Reading the interface between a minibinder and a DUF1488 protein

The surface this binder covers is a stretch of beta strands, with the loops and helices that border it, on a DUF1488 domain-containing protein from an unclassified Variovorax. The binder, 84 residues long, meets it mainly with its second and third helices. All structures and outcomes here come from computation, not experiment.

Target sequence: MTSDAIYCFDRASVLFSIYPDGLTGRRVIAEISEDALRDLFGATGGGDSLVQACREHFGVIEQTALHHHRRDPTRPVALVTDDFSVSAVVSEA

Starting binder: NSLDEEAEILIKELKEILKIIRELVEENPGDELLEILYENGQKVLKLVEKKKKKGEVSEEDIDEIKSNINQMIYIKNMFESQKQ

Backbone model:
């Protein structure tokens, strides 16, 4: 399934959809900071590179976003570098 | 001058795709992703138009407006395929 990720320069983040109840269920919009994408997921350029990094590493990014949403469904999911464990990221690096 | 000419073309293209994105926003009220996409595109448009008036358009500005156009086309195509 192709990700609907978009870069928003004003938020310095890539926004994407997650589906906590499966693909036929409700849609939740989450974001990941460009710093996290550059620090952890290999983004090297502008918005196109940031979106590509999010797509290429979507498994771990999606999993982290789902975890945050399930812990507190009333808060927006806004991932930053500190939200990723070293062990989860090392398997991707 | 060549950056100003390229910017003029890209500004026209951005305005055209923004009309399409606005229609998607109106068709999908409450879709936060579409609203942010539209708002971000409007801000990029105003920034580049302002720089063009001053003769200050840079290659980074050109790259930003191109990237914005590309992601809008991508999202437009995604919504069109999801309607089926």
């Amino acid at each position: 399934m192709t990700s609907d990720a978009i870069y928003c320069f004003d938020r310095a983040s890539v926004l994407f959809s997650i589906y906590p109840d499966g693909l036929t269920g409700r849609r939740v919009i989450a974001e990941i900071s460009e710093d996290a994408l550059r620090d952890l997921f290999g983004a090297t350029g502008g918005g196109d590179s940031l979106v590509q990094a999010c797509r290429e590493h979507f498994g771990v990014i999606e999993q982290t976003a789902l975890h945050h949403h399930r812990r507190d469904p009333t808060r927006p999911v806004a991932l930053v570098t500190d939200d990723f464990s070293v062990s989860a990221v090392v398997s991707e690096a | 001058n060549s950056l100003d000419e390229e910017a003029e073309i890209l500004i026209k293209e951005l305005k055209e795709i923004l009309k399409i994105i606005r229609e998607l926003v109106e068709e999908n009220p409450g879709d936060e992703l579409l609203e942010i996409l539209y708002e971000n595109g409007q801000k990029v448009l105003k920034l580049v138009e302002k720089k063009k008036k001053k003769g200050e358009v840079s290659e980074e500005d050109i790259d930003e407006i191109k990237s914005n156009i590309n992601q809008m086309i991508y999202i437009k195509n995604m919504f069109e395929s999801q309607k089926q």

Each design mutates the binder and is compared with the working design, the best one so far.

What happens to binding if we go with M78T? It is predicted to weaken. M78, on the third helix, rests against the target's D4. Threonine is shorter and less suited to a helix, either of which could matter, but the mutant cannot be placed reliably on the target. M78 stays.

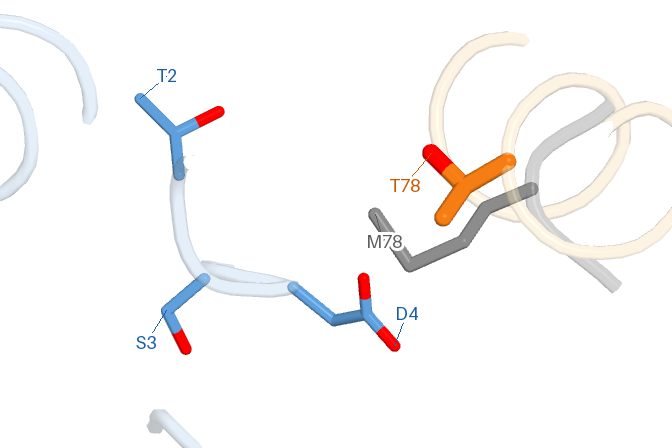
M78T is shown near target T2, S3 and D4, with the old side chain gray, the new one orange and target residues blue. These views use one predicted model apiece and draw its polar contacts as dashes; the text counts only contacts that most of the models share.

Could D31G with L33A give the binder a tighter hold? No, the predicted hold is far looser. D31, in a loop, forms a salt bridge with target R27, while L33 on the second helix touches target I6 and I29. The mutations remove both a charge and nonpolar bulk, but their effects cannot be separated, and the new binding arrangement is uncertain. Both are dropped.

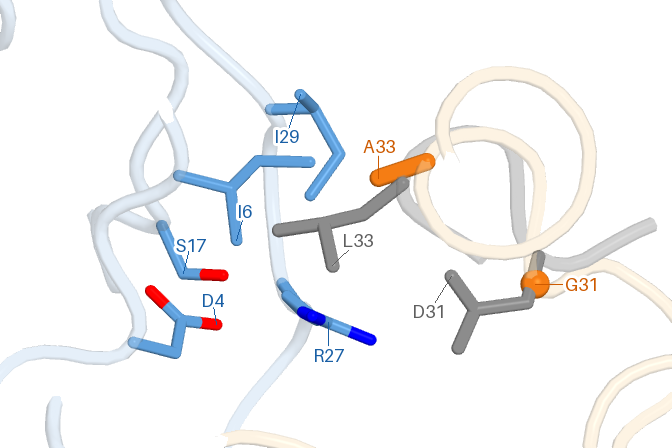
L33A and D31G are overlaid on the earlier pose near target I6, R27 and I29.

Can you tell whether Q71E compromises binding? Yes, predicted binding is compromised. Q71, on the third helix, lies against target I6 and hydrogen-bonds to the backbone of target Y7. Glutamate has a similar shape but is charged and lacks the amide's hydrogen-bond donor, a plausible cause that the uncertain model cannot confirm. Q71 stays.

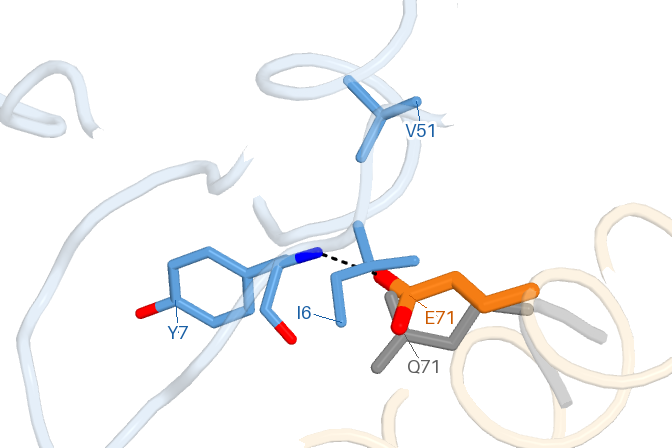
Q71E is shown beside target I6, Y7 and V51.

Gain, loss or no change from Y74E? A predicted loss. Y74, on the third helix, contacts target T2 and R55 and hydrogen-bonds to the backbone of target S3. Glutamate probably cannot replace the ring's broad surface, though no dependable complex emerges to check this. Y74 stays.

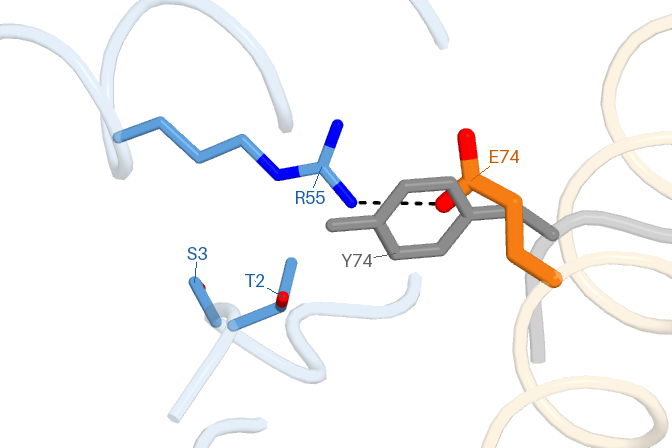
Y74E appears with target T2, S3 and R55.

Is I36Y an upgrade? No, a computed downgrade. I36, on the second helix, fits against target C8, R11 and L15. Tyrosine may be too bulky for that space, although its own contacts are unresolved. The starting sequence remains the working design.

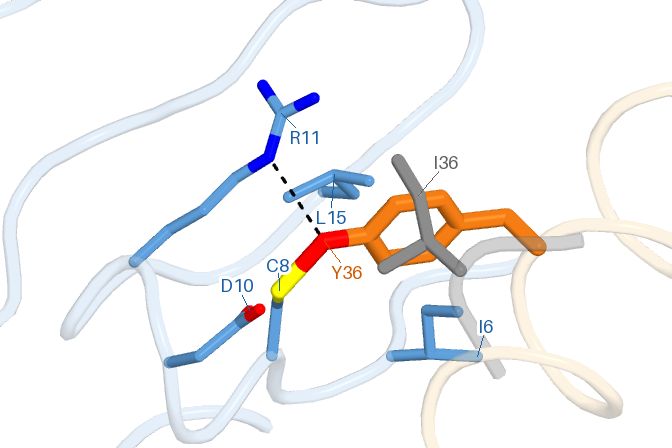
I36Y is shown among target C8, R11 and L15.

Does L33M with I75F make this a weaker binder? No, it is predicted to be a far stronger one. M33 keeps leucine's contacts with target I6 and I29 and also reaches D4, L15 and R27. F75, on the third helix, meets target D4 and I6, as isoleucine does. Elsewhere, binder N40 gains a hydrogen bond to the backbone of target Y7 and stops packing against F9. Flexible methionine and a broad ring may cover the strands more fully, but neither can be credited alone. Both enter the working design.

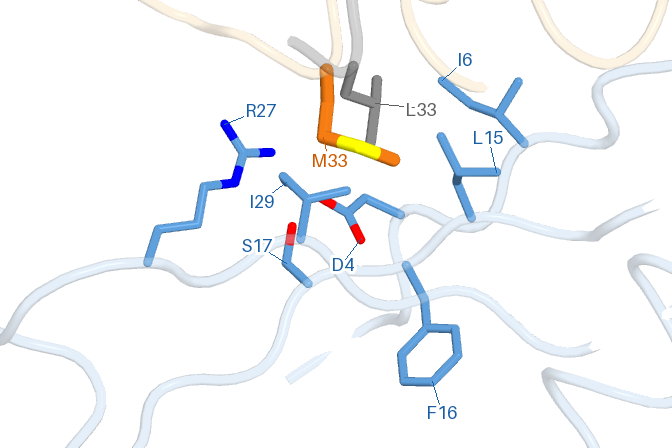
L33M is shown with target D4, I6, L15, R27 and I29.

What happens if we go with D31A and N70Y? Modelled binding gets much weaker. Alanine cannot keep D31's salt bridge to target R27. N70, on the third helix, touches and hydrogen-bonds to target D48, and a large ring may fit poorly there. The mutant's placement is unreliable and either change could be responsible, so neither is kept.

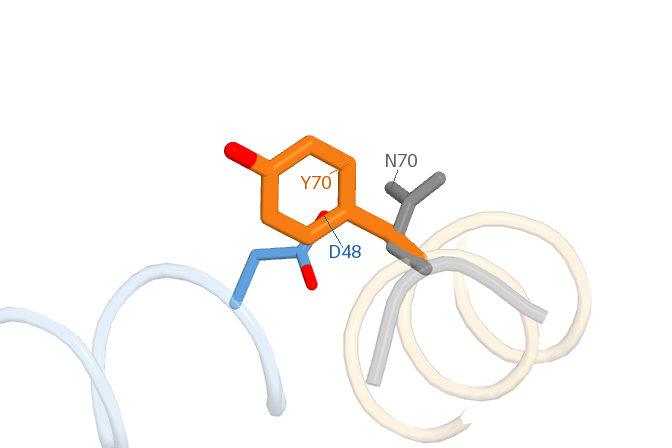
N70Y is overlaid on the earlier pose beside target D48.

Could Y74E tighten the hold now that M33 and F75 are present? No, the computed hold is again looser. This time glutamate forms a salt bridge with target R55, replacing tyrosine's packing against T2 and R55. The charge pair apparently does not repay the loss of the ring, perhaps because water competes well for surface charges. Y74 stays.

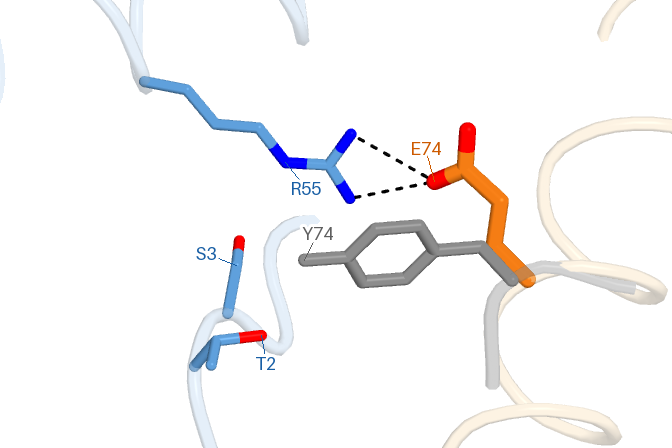
Y74E is drawn against target T2, S3 and R55.

Can you tell whether Q71F compromises binding? Yes, severely, according to the prediction. Phenylalanine's side chain cannot make glutamine's hydrogen bond to the backbone of target Y7, and it may crowd target I6. No trustworthy arrangement emerges, but this result and Q71E together suggest that the neutral amide matters. It is retained.

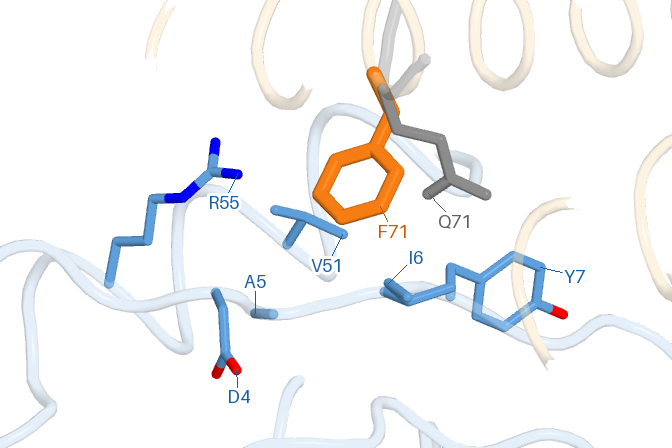
Q71F is overlaid on the earlier pose near target I6, Y7, V51 and R55.

Gain, loss or no change from K43F? A large predicted loss. K43, on the second helix, lies along target F9 and forms a salt bridge with D10. Phenylalanine touches both but has no charge to offer. The lost pairing is the likely cost, even though binder N40 picks up a hydrogen bond to the backbone of target F9. K43 stays.

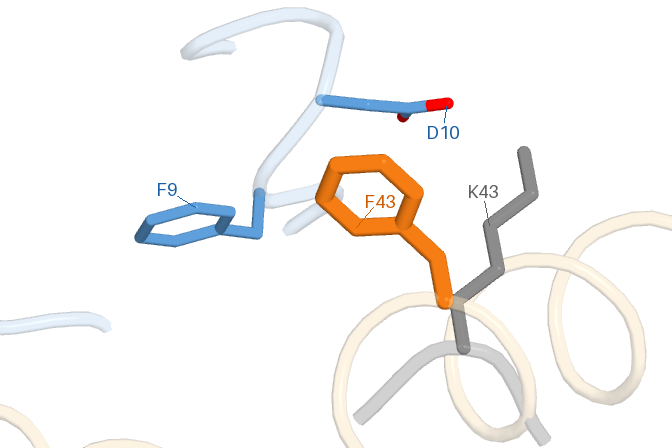
K43F is shown beside target F9 and D10.

Is E64W an upgrade? Yes, a predicted upgrade. E64, on the third helix, touches target F9, whereas tryptophan reaches both Y7 and F9, aromatic neighbours that probably suit a ring better than a carboxylate. Nearby, binder D63 gains contact with target G46 and a hydrogen bond to the G47 backbone, while binder S67 loses its hydrogen bonds to target D48. W64 joins the working design.

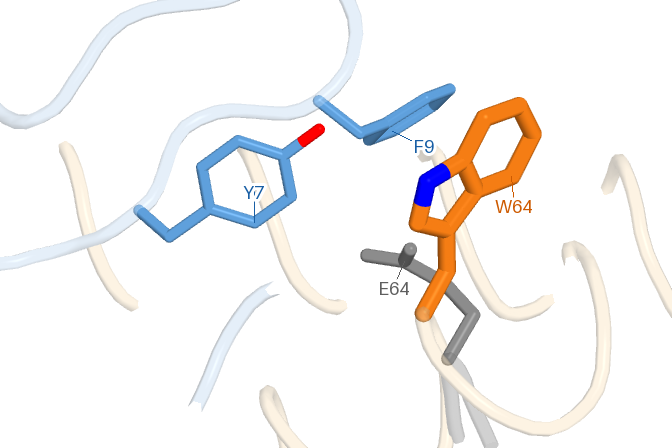
E64W appears with target Y7 and F9.

Does M33W with N40Q make this a weaker binder? Yes, far weaker in the prediction. W33 keeps most of methionine's partners but loses target R27. On the second helix, Q40 trades asparagine's hydrogen bond to the target's Y7 backbone for bonds to D10 and the F9 backbone. Binder I36 gains contact with target I6, and binder D63 loses target G46. These exchanges do not readily explain so large a drop, though the bigger side chains may strain the fit. Both are discarded.

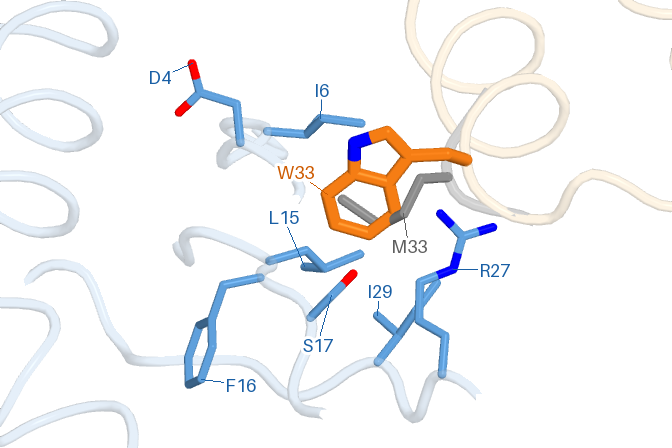
M33W is shown among target I6, L15, F16, R27 and I29.

What happens to binding with L47W? It is expected to get much weaker. L47, on the second helix, sits against target F9, but tryptophan finds no lasting contact with the target, perhaps because it cannot fit the same space. Binder D63 also loses target G46 and G47, although binder S67 regains its hydrogen bonds to target D48. L47 stays.

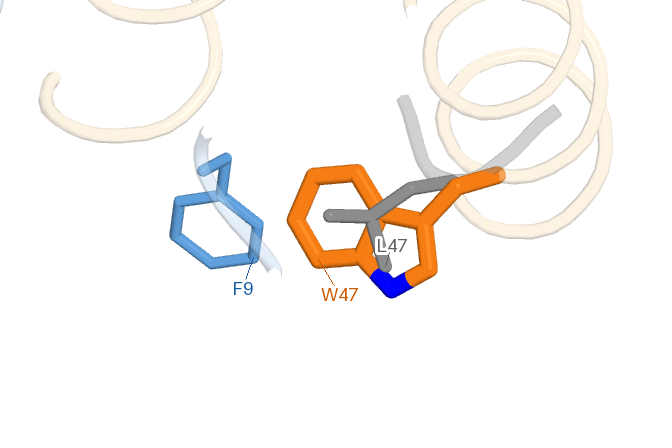
L47W is drawn with target F9.

Could M33L with F79Y give a tighter hold? No, the modelled hold is far looser. Leucine keeps target D4, I6, R27 and I29 but gives up methionine's contacts with L15 and F16. Position 79, on the third helix, has no consistent target contact with either ring. This hints that methionine's reach matters, though an indirect effect of F79Y cannot be excluded. Neither is kept.

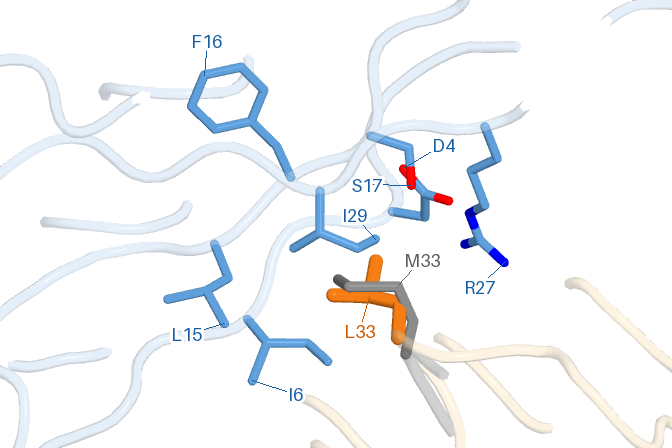
M33L appears among target I6, L15, F16, R27 and I29.

Can you tell whether S67N compromises binding? It doesn't; predicted binding strengthens. In the working design, S67 on the third helix touches only target G47. Asparagine keeps that contact, adds target Y7 and hydrogen-bonds to D48. Its longer polar side chain seems to span a gap that serine no longer bridges. N67 is carried forward.

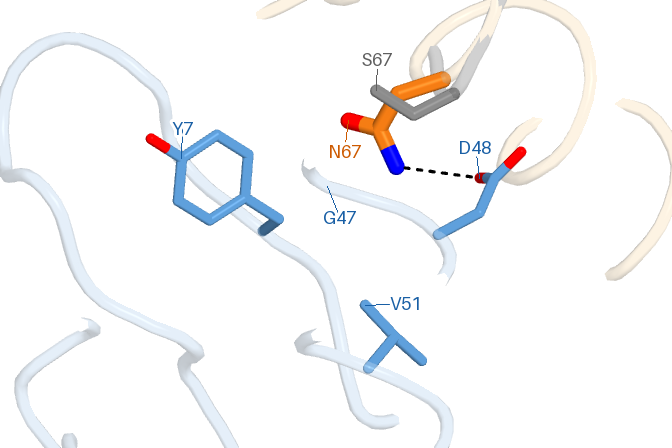
S67N is shown with target Y7, G47 and D48.

Gain, loss or no change from V44L? Essentially no predicted change. Either side chain at this second-helix position leans on target F9, while binder M33 exchanges contact with target R27 for F16. The site appears to tolerate a little more bulk without rewarding it, so V44 stays.

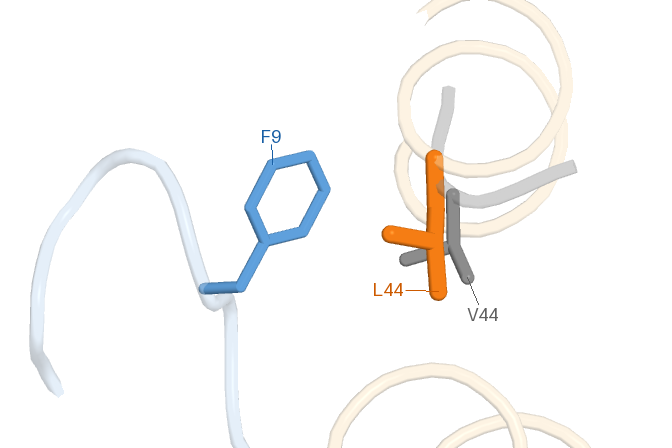
V44L is shown beside target F9.

The best design overall carries L33M, E64W, S67N and I75F. It is predicted to bind far better than the start, and its interface is modelled with confidence.

Final binder: NSLDEEAEILIKELKEILKIIRELVEENPGDEMLEILYENGQKVLKLVEKKKKKGEVSEEDIDWIKNNINQMIYFKNMFESQKQ

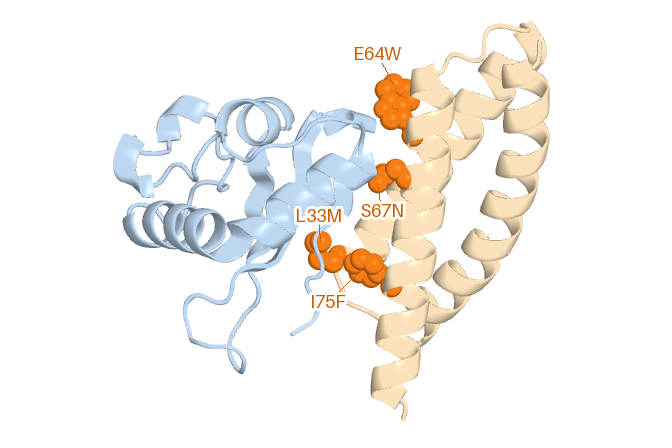
The final complex has the target in pale blue and the binder in pale orange, with the changed side chains as orange spheres.

For this target, the predictions favor nonpolar cover over the strand residues I6, L15 and I29, supplied by the binder's flexible M33 along with I36, L37 and F75. Around target F9, they favor an aromatic W64, leucine at binder position 47, and valine or leucine at 44. Binder Y74 is best left as a ring against target T2 and R55, and methionine is preferred to threonine at 78.

The favored polar contacts are neutral amides at binder N40 and Q71 for the target's Y7 backbone, and at N67 and N70 for target D48, with salt bridges from binder K43 to target D10 and binder D31 to target R27. The mutations at binder positions 31, 33, 40, 70 and 75 come only in pairs, so those individual roles are less certain. The predictions argue against removing these polar groups, placing glutamate at 71 or 74, or introducing large rings at 36, 43, 47 or 71.